# A nanobody on a Halomonas lipoprotein: reading the interface side chain by side chain

## The starting pose

The target was a lipoprotein from Halomonas, possibly only one domain of it.

Target sequence: MKALAGITIISAALLAGCESGDIKTAKETVASELRDPESAQFRNIIKTKENEWGVVTVCGEVNGKNSYGGYVGFQRFVNSPPSNRVYMEKSWLTFDDLWDDNCSNS

The binder was a nanobody of 113 residues, numbered sequentially along the chain.

Starting binder sequence: DVQLVESGGGLVQPGGSLRLSCAASESIFRPGLMAWYRQGPGEQRELVAVIRSDGSTLYADSVKGRFTISRDNAKNMVYLLMSNLRPEDTAVYYCNRHPLGPWGQGTQVTVSS

Everything below is computed: a structure prediction model supplied the poses and judged each interface, and no assay was run.

In the starting model, all three CDRs and part of the framework met the target. CDR3 did much of the packing: binder H98, P99 and L100 lay against a patch including target V78, Y87, L98 and D101, and binder P102 sat on target W53. In CDR2, binder R52 formed a salt bridge with target D97, while binder V50 packed on target T94. CDR1 added L33 against target D97 and I28 against target W53, which framework V2 also touched. Framework Y37, Q44, R45 and L47 covered target R85, W92 and L93.

## CDR2 and the tip of CDR3

The first variant carried two mutations, R to Y at position 52 and L to W at position 100. R52 held the salt bridge to target D97; L100 packed on target V78, Y87, L98 and N102. The predicted call was reduced binding, by a plain margin, so the parent sequence stayed as it was. The model placed neither new side chain confidently, leaving no contacts to interpret. Tryptophan's bulk may have been hard to fit where leucine had been.

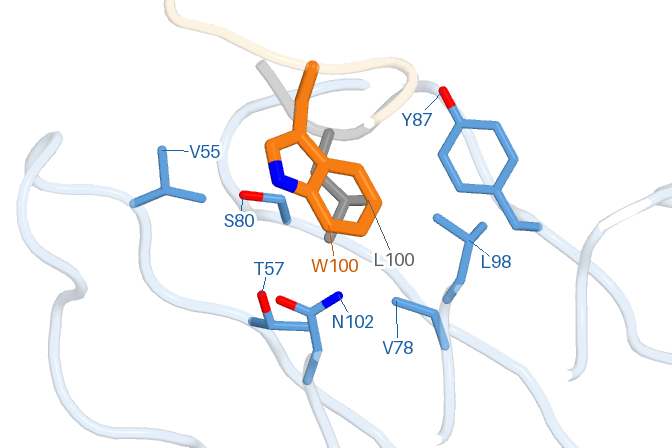
L to W at position 100 (old side chain gray, new one orange), with target residues including V78, Y87, L98 and N102 in blue. Dashes in these pictures mark polar contacts in a single prediction; the discussion ignores those that don't recur across predictions.

Next came H to Q at position 98 with P to L at position 99. H98 packed on target L98 and D101; P99 packed on target Y87, W92 and L98, and its backbone hydrogen-bonded to Y87. Within the binding region, this pair was predicted to disfavor binding strongly, and the parent sequence was kept. Neither replacement had a reliable position. Losing proline's rigidity may have mattered, but the pair cannot be separated.

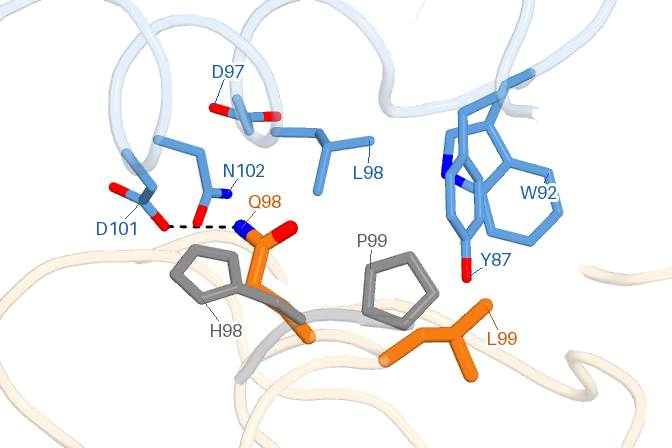
H to Q at position 98 and P to L at position 99, with target residues including Y87, W92, L98 and D101.

The next variant paired L to E at position 58, in CDR2, with L to Y at position 100. L58 only grazed target L93 and T94, whereas L100 had its broad packing on V78, Y87, L98 and N102. For this binder, the combination was predicted to hinder binding badly, and it was dropped. Again the model gave no dependable placement for either side chain. Both changes replaced a greasy side chain with a more polar one, a possible cost.

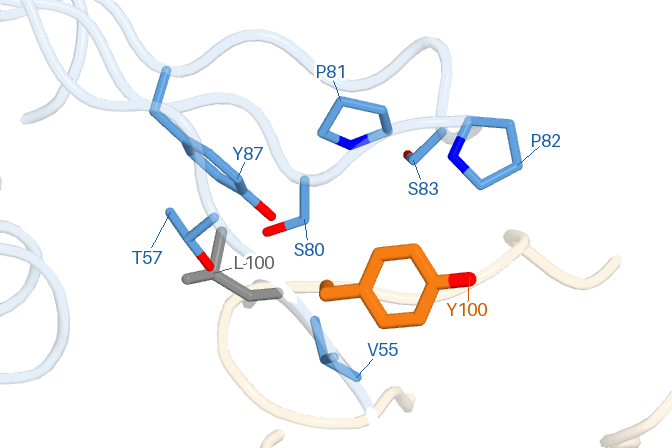
L to Y at position 100, with target residues including V55, S80, P82 and Y87.

## CDR1, CDR2 and the acidic residue D97

Three mutations followed together: S to R at position 27, R to Y at position 52 and G to A at position 101. S27 lay lightly against target E52 and W53, R52 held its salt bridge to D97, and G101 had no steady contact. The model's guess was that the trio strengthened binding plainly, and all three were carried forward. Y52 now hydrogen-bonded to and packed on target D97, and A101 packed on W53; R27 still made only slight contact. Some packing by V2 and L100 disappeared. Tyrosine can combine aromatic packing with a hydrogen bond, which may have offset the lost charge pair, though no single mutation can claim the gain.

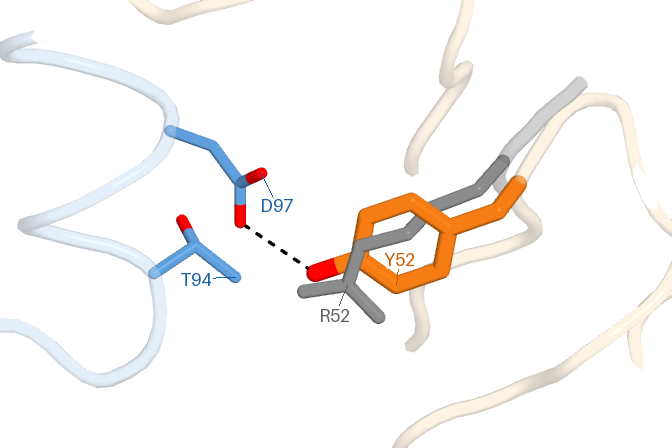
R to Y at position 52, with target residues T94 and D97.

L to R at position 33 was then combined with H to N at position 98. L33 packed on target D97, and H98 on L98 and D101. The hold on the target was predicted to be plainly tighter than the parent sequence's, so both mutations were kept. R33 formed salt bridges with target D97 and D101 and hydrogen-bonded to the backbone of D97, while N98 hydrogen-bonded to N102. Positive charge facing two acids is a likely contributor, although the pair was judged as one.

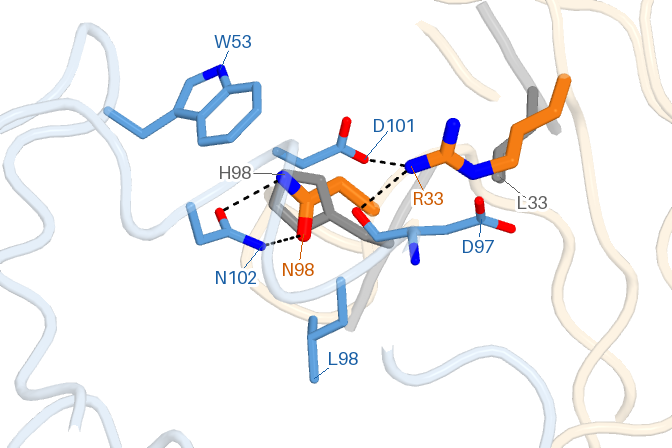
L to R at position 33 and H to N at position 98, with target residues including D97, L98, D101 and N102.

The following variant made three CDR1 changes: R to S at position 27, P to K at position 31 and R to L at position 33. In the updated parent sequence, R27 formed a salt bridge with target E52, P31 touched nothing steadily, and R33 engaged D97 and D101. In silico, affinity was about on par with the parent sequence, which was retained. S27 and K31 made no steady contact, and L33 merely packed on D97. The contacts do not explain why losing those salt bridges cost so little; the lysine may have compensated, but nothing isolates it.

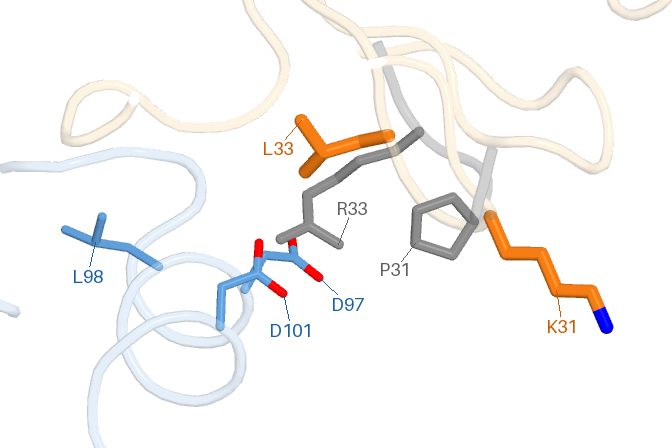
R to L at position 33 and P to K at position 31, with target residues D97, L98 and D101.

## The centre of the paratope

V to I at position 50, Y to G at position 52 and L to V at position 100 were tested together. V50 lay lightly against target T94, Y52 hydrogen-bonded to and packed on D97, and L100 by now packed on N102. The predicted call was a large reduction in binding, and the parent sequence stood. No new side chain was confidently placed. Glycine has no side chain with which to replace tyrosine's contacts, a plausible part of the loss.

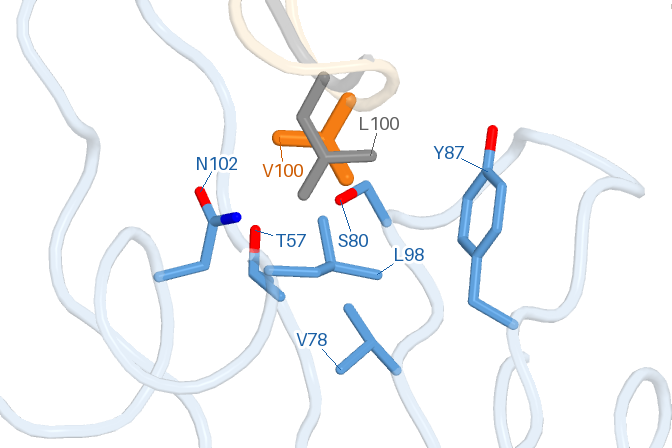
L to V at position 100, with target residues including V78, Y87, L98 and N102.

R to Q at position 33 was then paired with P to V at position 102. R33 made its salt bridges to target D97 and D101; P102 packed on W53. This change within the binding region was predicted to disfavor binding strongly and was not adopted. Q33 kept only a hydrogen bond to D101, while V102 still packed on W53. L100 regained contacts with V78, Y87 and L98, but a salt bridge between binder E46 and target R85 vanished. Glutamine's lack of charge offers a likely partial reason.

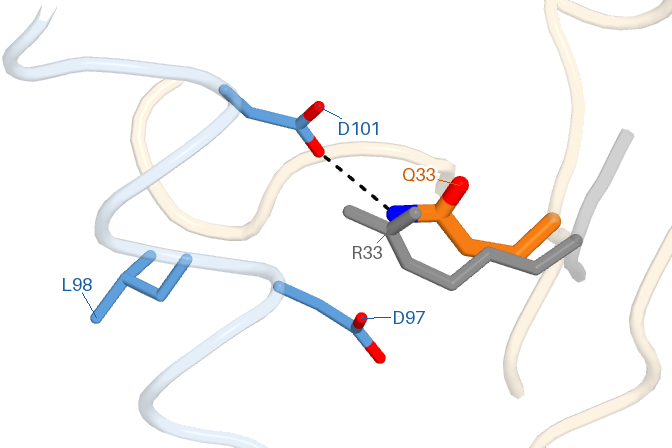
R to Q at position 33, with target residues D97, L98 and D101.

## CDR3 against D101 and N102

Here R to H at position 97 accompanied L to H at position 100. R97 formed a salt bridge with target D101, and L100 packed on N102. For this binder, the two mutations were predicted to hinder binding severely, so neither was kept. The new histidines had no trustworthy placement. Histidine is less reliably charged than arginine and more polar than leucine, so either swap could have hurt.

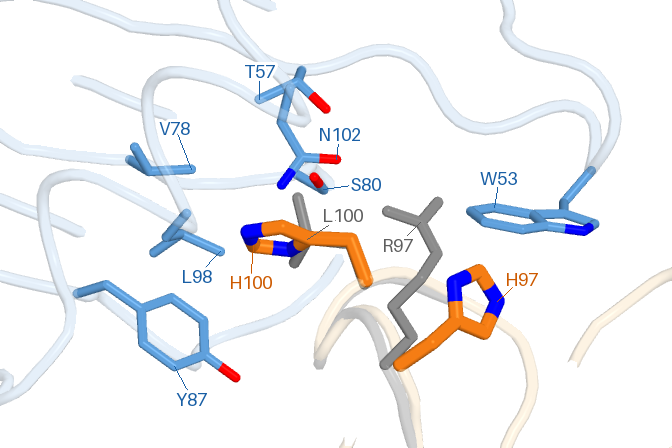
R to H at position 97 and L to H at position 100, laid onto the earlier design's pose, with target residues including Y87, L98 and N102.

Another variant changed three neighbours: R to T at position 97, N to R at position 98 and P to A at position 99. They had supplied, in turn, the salt bridge to target D101, the hydrogen bond to N102 and packing on Y87 and L98. The model's guess was that binding weakened greatly; the parent sequence remained. None of the replacements was placed confidently. Threonine cannot supply arginine's charge, though the other two changes may have contributed.

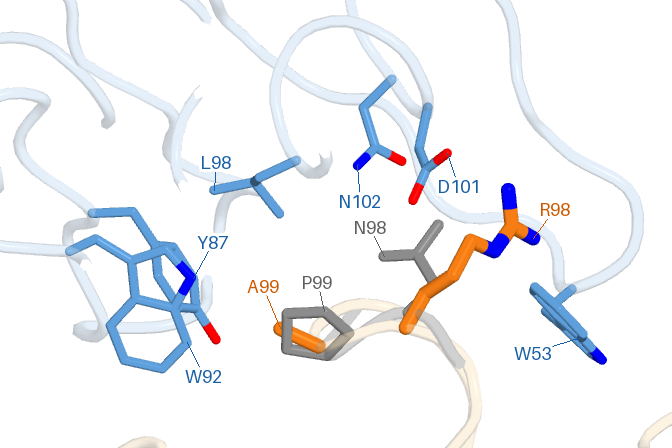
N to R at position 98 and P to A at position 99, with target residues including Y87, L98, D101 and N102.

## Two edges of the site: E52, W53 and D97

R to Y at position 27 was joined by Y to H at position 52. R27 made the salt bridge with target E52, and Y52 both packed on and hydrogen-bonded to D97. The predicted hold was plainly looser than the parent sequence's, which carried on unchanged. Y27 made no steady contact, and H52 kept the hydrogen bond but not the packing. Losing the charge pair with E52 fits the decline, as does the lost packing.

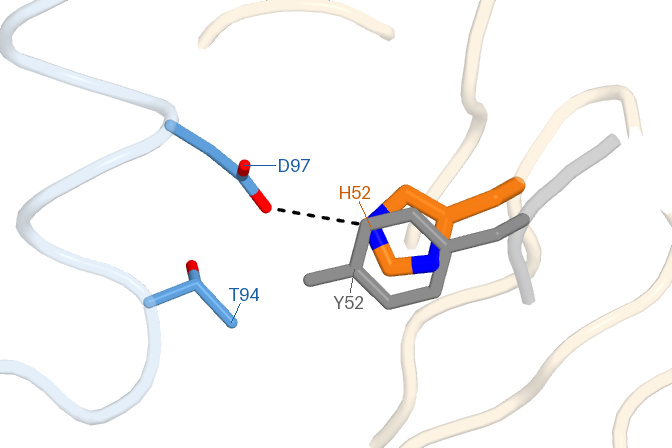
Y to H at position 52, with target residues T94 and D97.

The next pair was L to F at position 100 and P to T at position 102. L100 packed on target N102, and P102 on W53. In silico, affinity declined plainly, and the parent sequence was retained. F100 spread over V55, V78, N79, S80 and Y87, and binder L58 gained packing on T94. Yet T102 touched nothing steadily, and R27 lost its salt bridge with E52. Extra aromatic contact apparently did not make up for those losses.

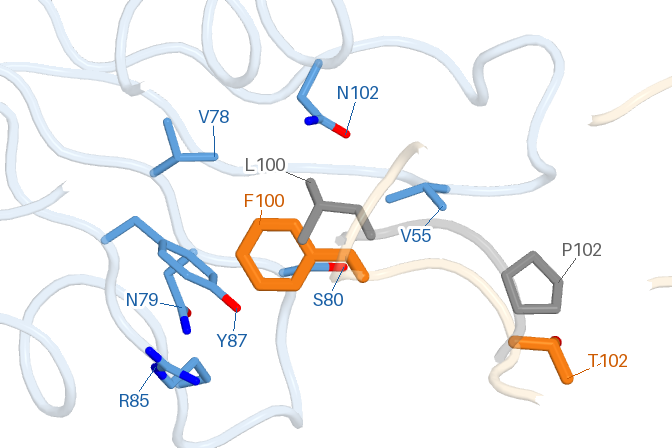
L to F at position 100 and P to T at position 102, with target residues including V55, V78, Y87 and N102.

L to K at position 100 and A to T at position 101 came next. L100 packed on target N102, and A101 on W53. The predicted call was sharply reduced binding, and both mutations were discarded. Neither side chain had a dependable pose. Lysine's charge may have suited leucine's place poorly.

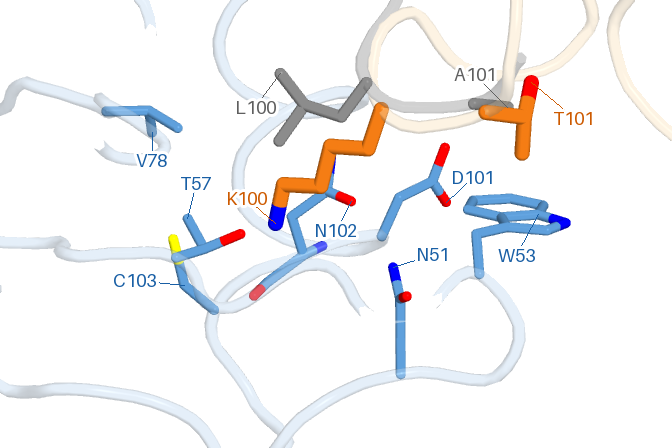
L to K at position 100 and A to T at position 101, laid onto the earlier design's pose, with target residues including W53, V78, D101 and N102.

R to N at position 33, R to F at position 97 and P to Y at position 102 formed the following variant. The two arginines made salt bridges to target D101, R33 also reached D97, and P102 packed on W53. The trio was predicted to disfavor binding strongly, so the parent sequence was kept. No replacement was confidently positioned. Removing two positive charges that faced acids probably contributed.

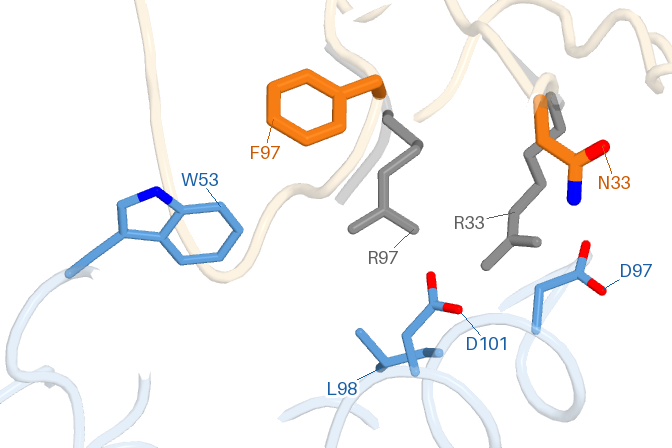
R to N at position 33 and R to F at position 97, laid onto the earlier design's pose, with target residues including D97 and D101.

## The W53 contact and the outer CDR positions

R to Y at position 27 reappeared, now with P to V at position 102. R27 paired with target E52; P102 packed on W53. For this binder, the pair was predicted to hinder binding plainly, and it was set aside. Y27 only brushed E52 and W53, V102 still packed on W53, and L100 gained contacts with Y87 and L98. Uncharged tyrosine could not replace the salt bridge, a likely part of the cost.

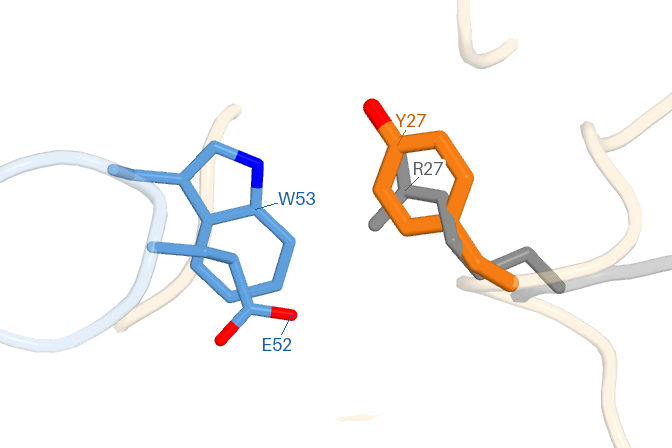
R to Y at position 27, with target residues E52 and W53.

A to S at position 101 and P to M at position 102 were tested next; both original residues packed on target W53. The model's guess was plainly weaker binding, and the parent sequence stayed. S101 and M102 both still packed on W53, and L100 gained contacts with Y87 and L98. The contacts therefore do not explain the decline.

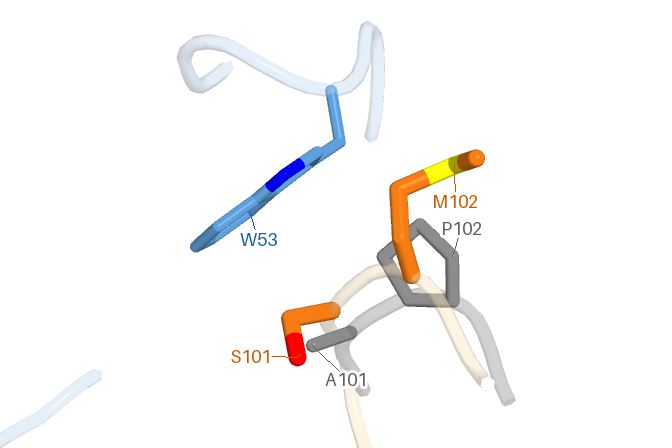
A to S at position 101 and P to M at position 102, with target residue W53.

P to L at position 31 was combined with L to K at position 58. P31 had no steady target contact, and L58 only skimmed target L93 and T94. The predicted hold was plainly tighter than the parent sequence's, and both mutations were carried forward. Neither position's listed contacts changed, so they do not account for the gain.

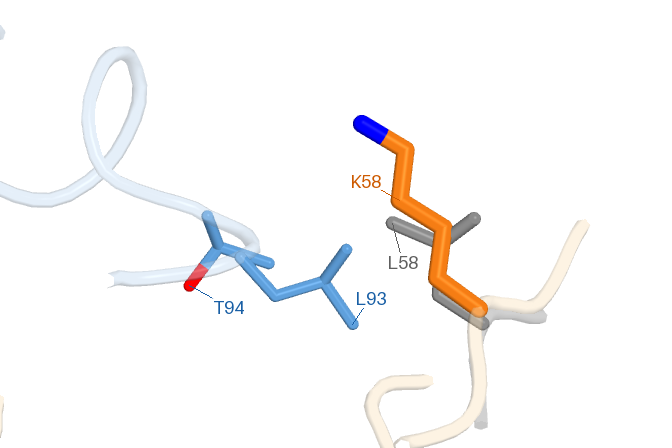
L to K at position 58, with target residues L93 and T94.

The last variant joined Y to L at position 59 with A to L at position 101. Y59 made slight contact with target L93, and A101 packed on W53. In silico, affinity declined plainly, and neither mutation was adopted. L59 and L101 kept those contacts, and R27 added packing on W53. However, V50 lost its packing on T94, and N98 its hydrogen bond to N102. The lost polar contact may have outweighed the added greasy surface.

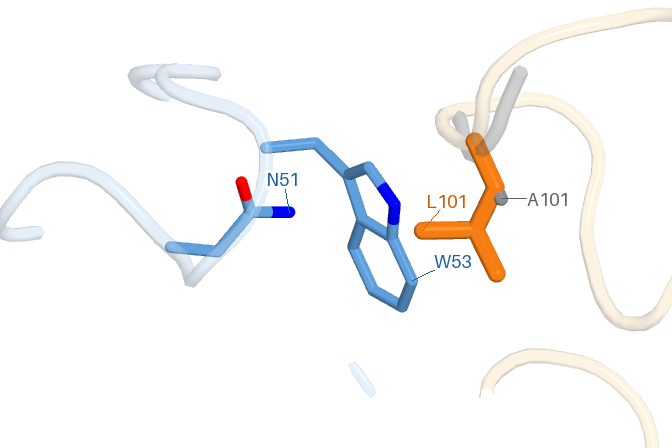
A to L at position 101, with target residues N51 and W53.

The best design was therefore the parent sequence carrying L31 and K58, along with R27, R33, Y52, N98 and A101 from earlier rounds. It was predicted to bind far better than the starting nanobody.

Final binder sequence: DVQLVESGGGLVQPGGSLRLSCAASERIFRLGRMAWYRQGPGEQRELVAVIYSDGSTKYADSVKGRFTISRDNAKNMVYLLMSNLRPEDTAVYYCNRNPLAPWGQGTQVTVSS

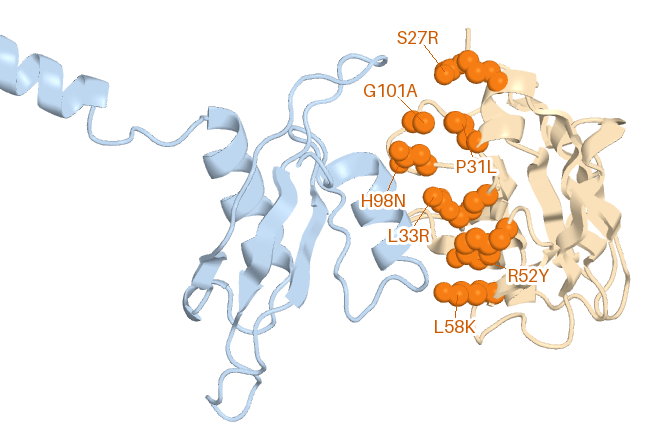
The whole final complex, target pale blue and binder pale orange, with side chains that differ from the start shown as orange spheres.

## What this target wants from a binder

The predictions favor positive charge facing the target's acids. R97 opposite D101 looked most consistent: histidine, threonine and phenylalanine there all came with large losses, though always alongside other mutations. R33, facing D97 and D101, was part of a gain, and variants with glutamine or asparagine there fell sharply. Leucine, however, was tolerated in one triple variant, as was serine at position 27, so the value of R33 and of R27 opposite E52 remains less certain.

At position 52, tyrosine is favored for packing on and hydrogen bonding to D97; variants with glycine or histidine did worse. N98 suits N102 in the final model, while P99 is best left to pack on Y87 and L98. L100 is also worth keeping: tryptophan, tyrosine, valine, histidine, phenylalanine and lysine all appeared in losing combinations.

Against W53, the predictions favor small A101 beside P102. Packing on W53 was not enough by itself, since several replacements kept it and still lost. At position 58, lysine appeared in a gain and glutamate in a large loss, a hint against negative charge there, but each had a partner. The main things to avoid are removing charge opposite D101, disturbing the tip of CDR3, and assuming that more contacts mean tighter predicted binding.